Scientist: The target is arsenate reductase from Actinomycetes: MDVQVPDACTLPTAEQPLRLAEFDELFATAVRRVEPIAADHVRMSLTGPTGLAEKVRDLTARESECCSFFAFTITPQPATDGEALALDISVPAVYTDVLDSLAQRAAAVSTGTAS

The starting minibinder is: NPPLELIRALLEAIKNAKSYPEAAHMFPFFFLARPKLERKMRSSSRAEQREFERLEREMRRVLEEHRREAERNQ

This is the structural model for those sequences.
Amino acid sequence: MDVQVPDACTLPTAEQPLRLAEFDELFATAVRRVEPIAADHVRMSLTGPTGLAEKVRDLTARESECCSFFAFTITPQPATDGEALALDISVPAVYTDVLDSLAQRAAAVSTGTAS
Amino acid sequence: NPPLELIRALLEAIKNAKSYPEAAHMFPFFFLARPKLERKMRSSSRAEQREFERLEREMRRVLEEHRREAERNQ
Repeated sequence: MDVQVPDACTLPTAEQPLRLAEFDELFATAVRRVEPIAADHVRMSLTGPTGLAEKVRDLTARESECCSFFAFTITPQPATDGEALALDISVPAVYTDVLDSLAQRAAAVSTGTAS
Repeated sequence: NPPLELIRALLEAIKNAKSYPEAAHMFPFFFLARPKLERKMRSSSRAEQREFERLEREMRRVLEEHRREAERNQ
């Protein structure tokens, strides 16, 4: 019977914010604007150095394998330096509160970067 | 009741997951949304509030079962 410290690992995902840490990094470094298009559809405007689109495609593809309710569409945008793109995120109606919470997090994290 | 519909959908996704990594990916999004869901649940009936709490407990139980299975396979 070994009870040295209540293991924080008993919180199944609290210590391992899995894919959220990668999204937070993207939000902090690249997301410039978060636009709620509809209750089930959010658009994020991103800019960054060359390689941004590949990074976003890789992240969203991996997320789609695990969380099939997100639908991601990546659209290149005009840029004078580096890359710019729009990331459209849609969900089925039952998941709109998840999408809204993700968008609010993106706005909060990116505000610390943009300003 | 949209918060109940959401937690039911997440529970089914976790139950249908093929492995612990798959199941565990659903839980961060629940945590992200949970404050909003709790706020909306305050205006729900007591019965609906109890059902939400029951479903959350069940979700944690099923996720833990996935975790134990993964540990047995290592």

Colleague: Every structure and binding outcome here is computed, and none is measured.

Scientist: Could you tell me whether mutating the binder's glutamate 5 to tryptophan and lysine 36 to tyrosine makes it weaker?

Colleague: Yes, a far weaker binder is predicted. Lys36, in helix 2, loses its salt bridge to the target's Asp100, and no reliable pose emerges. Glu5 only grazes the target's Val94, so the lost positive charge is a plausible cause, but the bulky tryptophan may contribute.

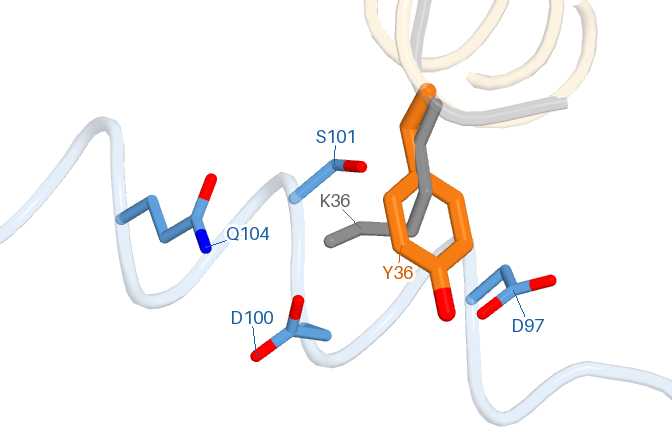
Lysine 36 to tyrosine, overlaid on the earlier pose, with the old side chain gray, the new one orange and target residues, including Asp97 and Asp100, blue. These views use one predicted model apiece and draw its polar contacts as dashes; the discussion ignores those that don't recur across predictions.

Scientist: Does glutamate 22 to glutamine weaken binding?

Colleague: No, predicted binding looks unaffected. Glu22 has no consistent partner, whereas the neutral glutamine rests against the target's Cys66. The binder's His25 also switches its hydrogen bond from target Arg19 to Glu63. These changes seem to balance, and the starting design remains the running best.

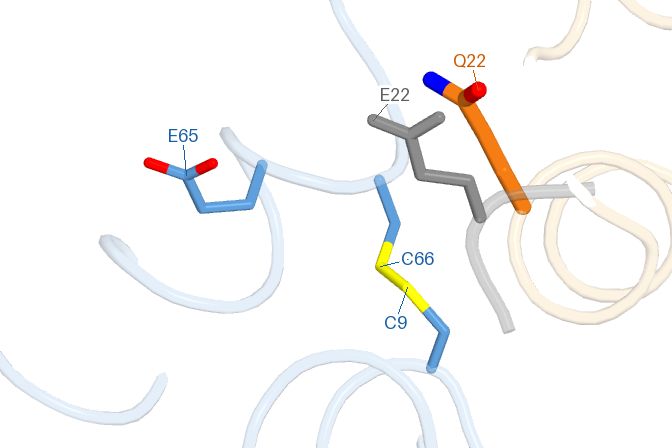
Glutamate 22 to glutamine, with target Glu65 and Cys66.

Scientist: Predict the consequence of phenylalanine 29 to alanine for target engagement.

Colleague: Weaker engagement is expected. Phe29, in helix 2, lies against the target's Glu63, Cys67, Phe70 and Val98. With alanine, the binder shifts and this position reaches only Phe69. A methyl group probably covers too little of this largely hydrophobic patch.

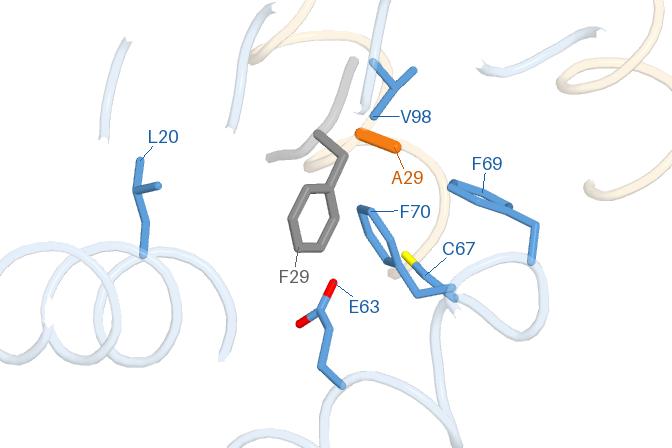
Phenylalanine 29 to alanine, with target Cys67, Phe69, Phe70 and Val98.

Scientist: Would leucine 6 to aspartate, with leucine 32 to proline, make a weaker binder?

Colleague: Yes, much weaker in the prediction, with no dependable pose. Leu6 normally meets the target's Tyr95 and Val98, and Leu32 its Ser101, Leu102 and Arg105. Aspartate brings charge to a nonpolar surface, while proline can disrupt helix 2. Either could be responsible.

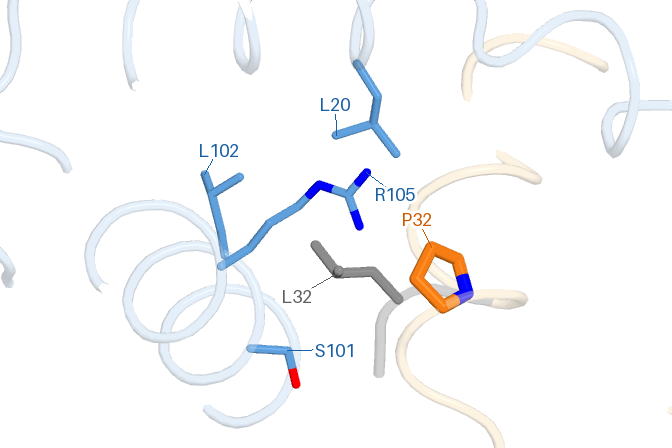
Leucine 32 to proline, overlaid on the earlier pose, with target Ser101, Leu102 and Arg105.

Scientist: Does phenylalanine 29 to leucine weaken binding?

Colleague: No, it strengthens predicted binding. Leucine keeps the target's Cys67, Phe70 and Val98, and trades Glu63 for Phe69. As the pose adjusts, the binder's His25 hydrogen-bonds to Glu63 and its Met26 meets Cys67. Leucine may supply the hydrophobic bulk that alanine lacks while fitting more easily than a ring. This candidate becomes the running best.

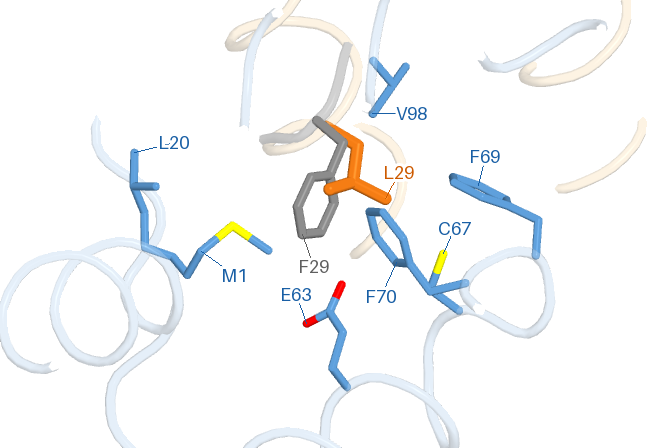
Phenylalanine 29 to leucine, with target Glu63, Cys67, Phe69 and Phe70.

Scientist: What would leucine 10 to valine mean for engagement?

Colleague: Probably weaker engagement, going by the model. Leu10, in helix 1, sits against the target's Tyr95, which the shorter valine scarcely reaches. The binder moves, and its Met26 loses target Cys67. Side-chain reach appears to matter here.

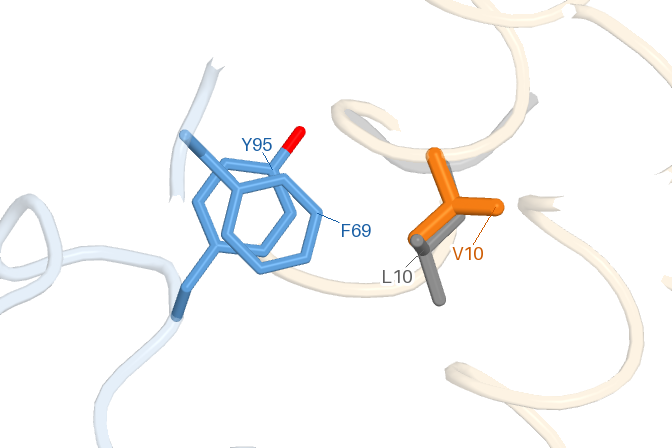
Leucine 10 to valine, with target Phe69 and Tyr95.

Scientist: I wonder whether proline 21 to valine, with histidine 25 to glutamine, makes a weaker binder.

Colleague: Yes, it is predicted to be weaker. Val21 gains a contact with the target's Leu11 in a shifted pose. Gln25 hydrogen-bonds to the backbone of target Arg19 and stays against Cys66, but gives up histidine's bond to Glu63. That loss may outweigh the gains, though neither mutation is tested alone.

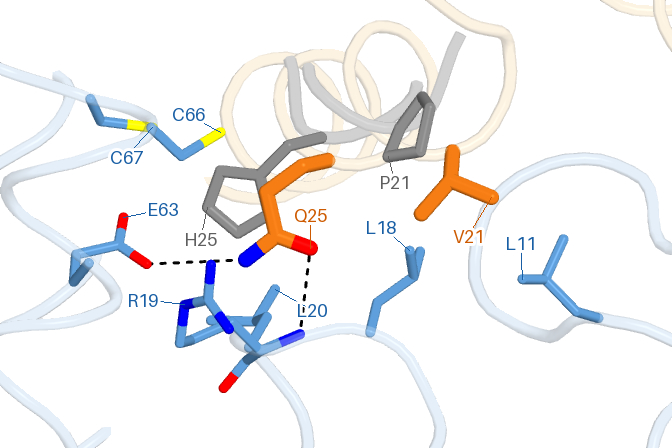
Histidine 25 to glutamine and proline 21 to valine, with target Leu11, Arg19, Glu63 and Cys66.

Scientist: Does histidine 25 to arginine weaken binding?

Colleague: Yes, in the prediction it does. Arginine still touches the target's Arg19 and Cys66, and forms a salt bridge with Glu63 in place of the hydrogen bond. That sounds favorable, so the contacts alone don't explain the result. Perhaps a long, positive side chain is uncomfortable beside Arg19.

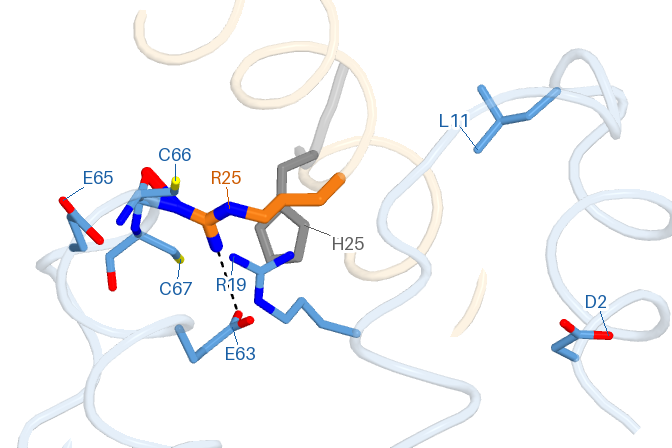
Histidine 25 to arginine, with target Arg19, Glu63 and Cys66.

Scientist: Predict the effect of leucine 10 to proline.

Colleague: Far weaker engagement is expected. The leucine that covers the target's Tyr95 is gone, and the binder cannot be placed with confidence. Proline lacks the backbone hydrogen needed for helical hydrogen bonding, so it probably distorts helix 1 too.

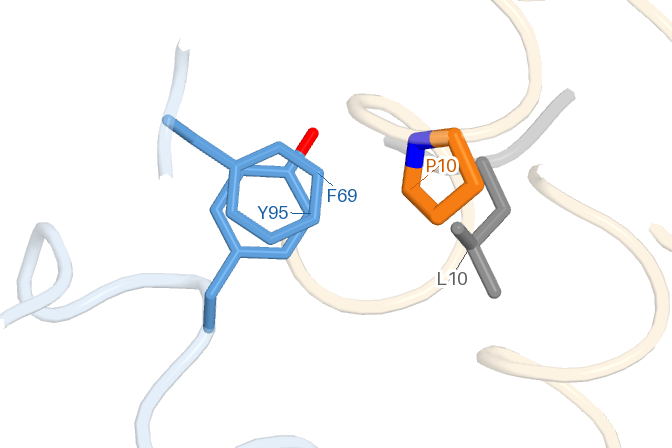
Leucine 10 to proline, with target Phe69 and Tyr95.

Scientist: Might glutamate 22 to arginine, with leucine 37 to histidine, make a weaker binder?

Colleague: Yes, a much weaker one by prediction, without a trustworthy pose. In the running best, Glu22 brushes the target's Cys66 and Leu37 leans on its Asp97. Reversing a charge or making a packing residue more polar could each hurt, and this candidate doesn't separate them.

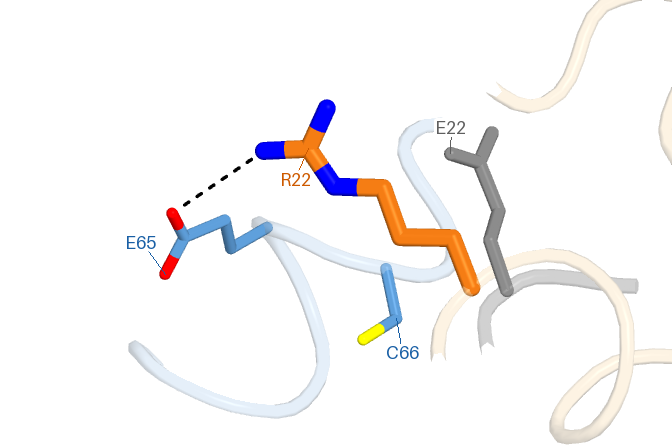
Glutamate 22 to arginine, with target Glu65 and Cys66.

Scientist: Do leucine 10 to tryptophan and lysine 40 to tyrosine weaken binding?

Colleague: No, modelled binding is about the same. Trp10 keeps the target's Tyr95 and adds Phe69 and Val98, while Tyr40 gives up the salt bridge to Asp97. In the shifted pose, the binder's Lys36 takes over that bridge and its Leu32 backbone hydrogen-bonds to target Ser101, but its Ala9, His25 and Leu29 lose some packing. Gains and losses may cancel, and neither mutation is kept.

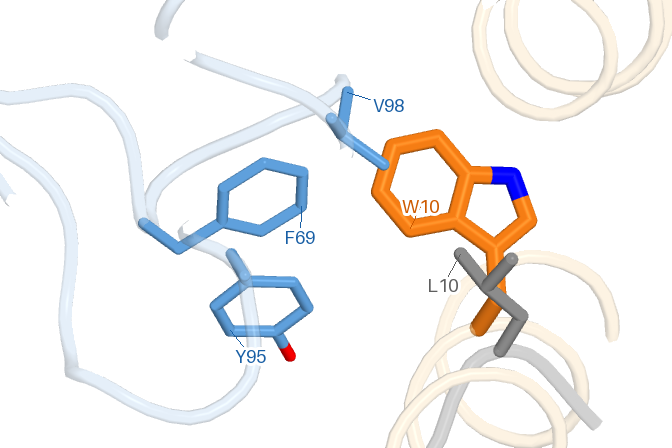
Leucine 10 to tryptophan, with target Phe69, Tyr95 and Val98.

Scientist: What do you predict for leucine 37 to proline?

Colleague: I expect far weaker engagement. Leu37 ordinarily rests on the target's Asp97, and with proline there is no convincing pose. A distortion here in helix 2 could also displace the binder's Lys36 and Lys40, which both form salt bridges.

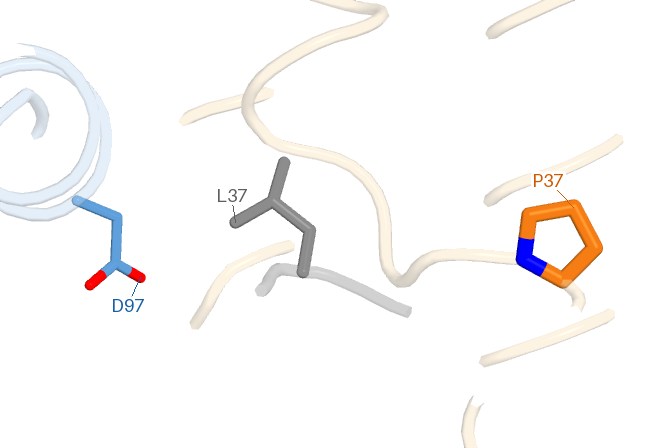
Leucine 37 to proline, overlaid on the earlier pose, with target Asp97.

Scientist: Can you tell me if tyrosine 20 to phenylalanine makes the binder weaker?

Colleague: Not weaker, just equivalent in the prediction. Neither ring makes a lasting target contact, so the hydroxyl seems dispensable. The binder's Pro28 loses its contact with target Pro17 at no apparent cost. The running best is unchanged.

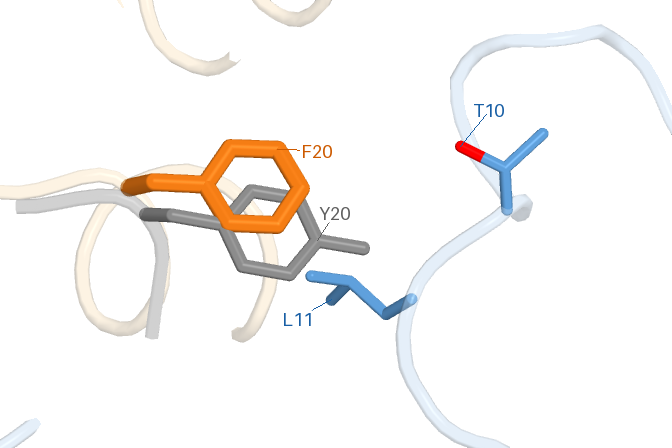
Tyrosine 20 to phenylalanine, with target Thr10 and Leu11.

Scientist: Do leucine 6 to tyrosine and leucine 29 to glycine weaken binding?

Colleague: Yes, predicted binding falls sharply, and the pose becomes uncertain. Glycine removes the side chain touching the target's Cys67, Phe69, Phe70 and Val98, and tends to loosen helices. That fits the alanine result, though Tyr6 might also crowd target Tyr95 and Val98.

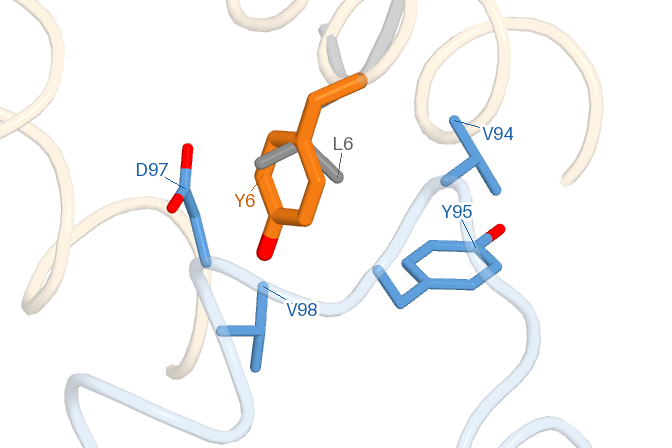
Leucine 6 to tyrosine, overlaid on the earlier pose, with target Val94, Tyr95 and Val98.

Scientist: Predict the consequence of alanine 33 to isoleucine.

Colleague: Much weaker engagement is predicted. Ala33 sits against the target's Val98, and isoleucine also reaches Ser101. The pose shifts, and the binder's Leu37 leaves target Asp97, although Lys36 gains a salt bridge there. The branched side chain probably wedges apart helices that alanine lets lie close.

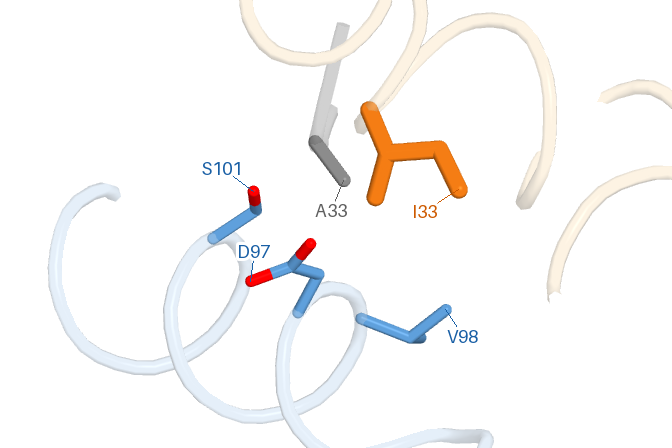
Alanine 33 to isoleucine, with target Asp97, Val98 and Ser101.

Scientist: Would glutamate 5 to leucine, with phenylalanine 31 to glutamate, make a weaker binder?

Colleague: Not weaker; it is predicted to be stronger, in fact. Leu5 only skims the target's Val94, as glutamate does, and position 31 loses a faint contact with target Glu15. These contacts don't explain the gain, and neither mutation can take sole credit. Both join Leu29 in the running best.

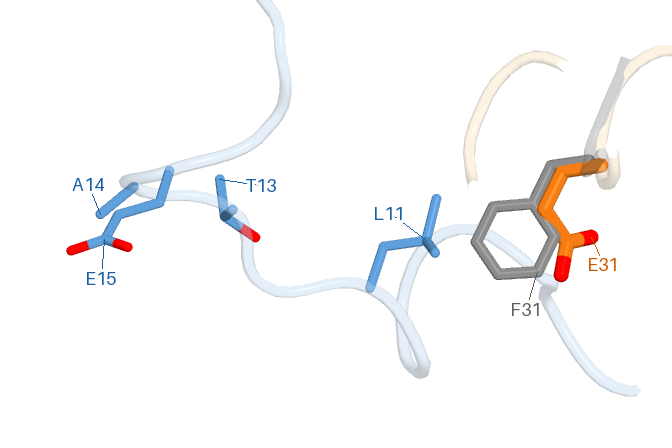
Phenylalanine 31 to glutamate, with target Thr13 and Glu15.

Scientist: Does proline 28 to serine weaken binding?

Colleague: No, it greatly strengthens predicted binding. Pro28 lies against the target's Pro17, whereas serine just brushes Leu20. The binder resettles, its Met26 meeting target Cys66 and its Ala9 leaving Val94. Serine itself touches so little that the benefit may come from relieving proline's strain on helix 2. This mutation is carried forward.

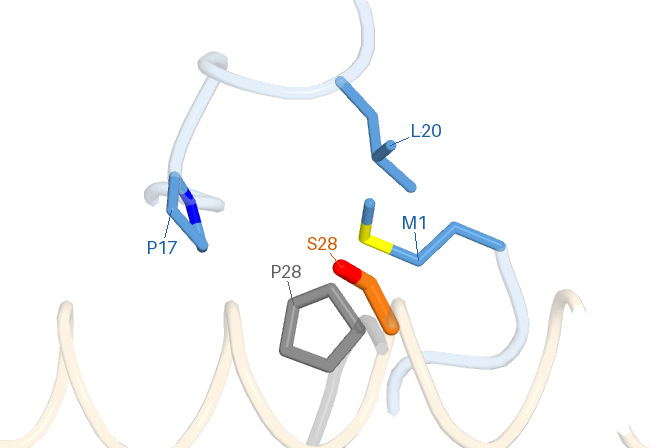
Proline 28 to serine, with target Pro17 and Leu20.

Scientist: What would leucine 32 to phenylalanine, with arginine 67 to glycine, do to engagement?

Colleague: The prediction is far weaker engagement. Phe32 meets the same target residues as leucine, Ser101, Leu102 and Arg105, and binder position 67 has no steady partner either way, so the contacts offer no explanation. The ring might fit less well, or glycine might destabilize helix 3.

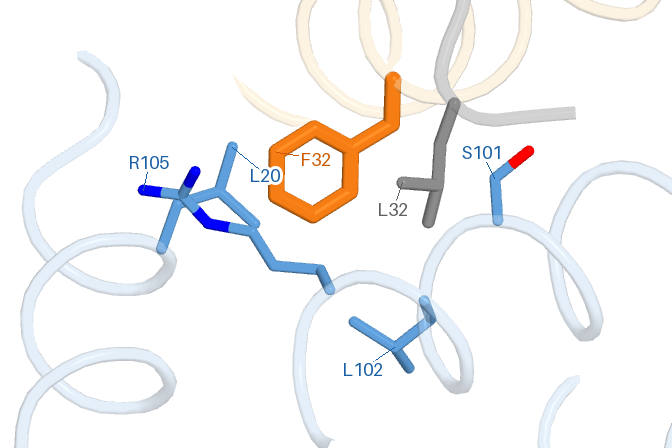
Leucine 32 to phenylalanine, with target Ser101, Leu102 and Arg105.

Scientist: Which candidate is best overall?

Colleague: The one combining glutamate 5 to leucine, proline 28 to serine, phenylalanine 29 to leucine and phenylalanine 31 to glutamate. It has a confidently modelled interface and is predicted to bind far better than the start. Its sequence is: NPPLLLIRALLEAIKNAKSYPEAAHMFSLFELARPKLERKMRSSSRAEQREFERLEREMRRVLEEHRREAERNQ

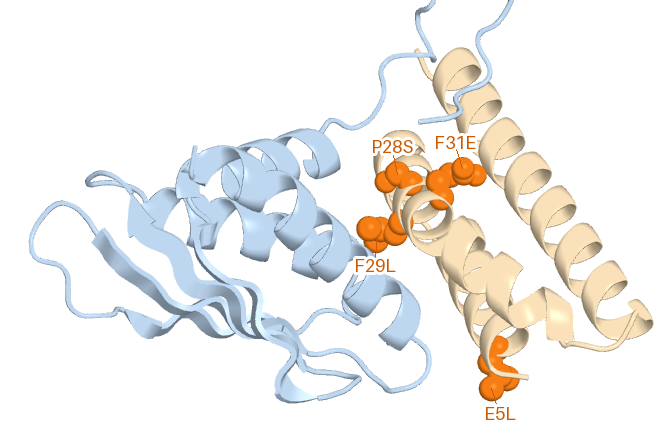
The whole final complex, with the target pale blue, the binder pale orange and side chains that differ from the start as orange spheres.

Scientist: What does this target want from a binder?

Colleague: The predictions favor hydrophobic side chains on helix 1, with Leu6, Ala9 and Leu10 gathered around the target's Tyr95, and more reach than valine at position 10. On helix 2, they favor histidine at 25 for hydrogen bonding to target Glu63, a medium-sized leucine at 29 against Phe70, leucine at 32 against Leu102, and a small alanine at 33 against Val98. The binder's Lys36 and Lys40 pair with target Asp100 and Asp97, with Leu37 alongside, though Lys40 is replaceable in the candidate carrying Trp10.

They disfavor proline in the contacting helices, very small residues at 29, branched bulk at 33 and arginine at 25. The preferences at 6, 32 and 36, like the benefit of Leu5 and Glu31, are less certain because they rest on paired mutations.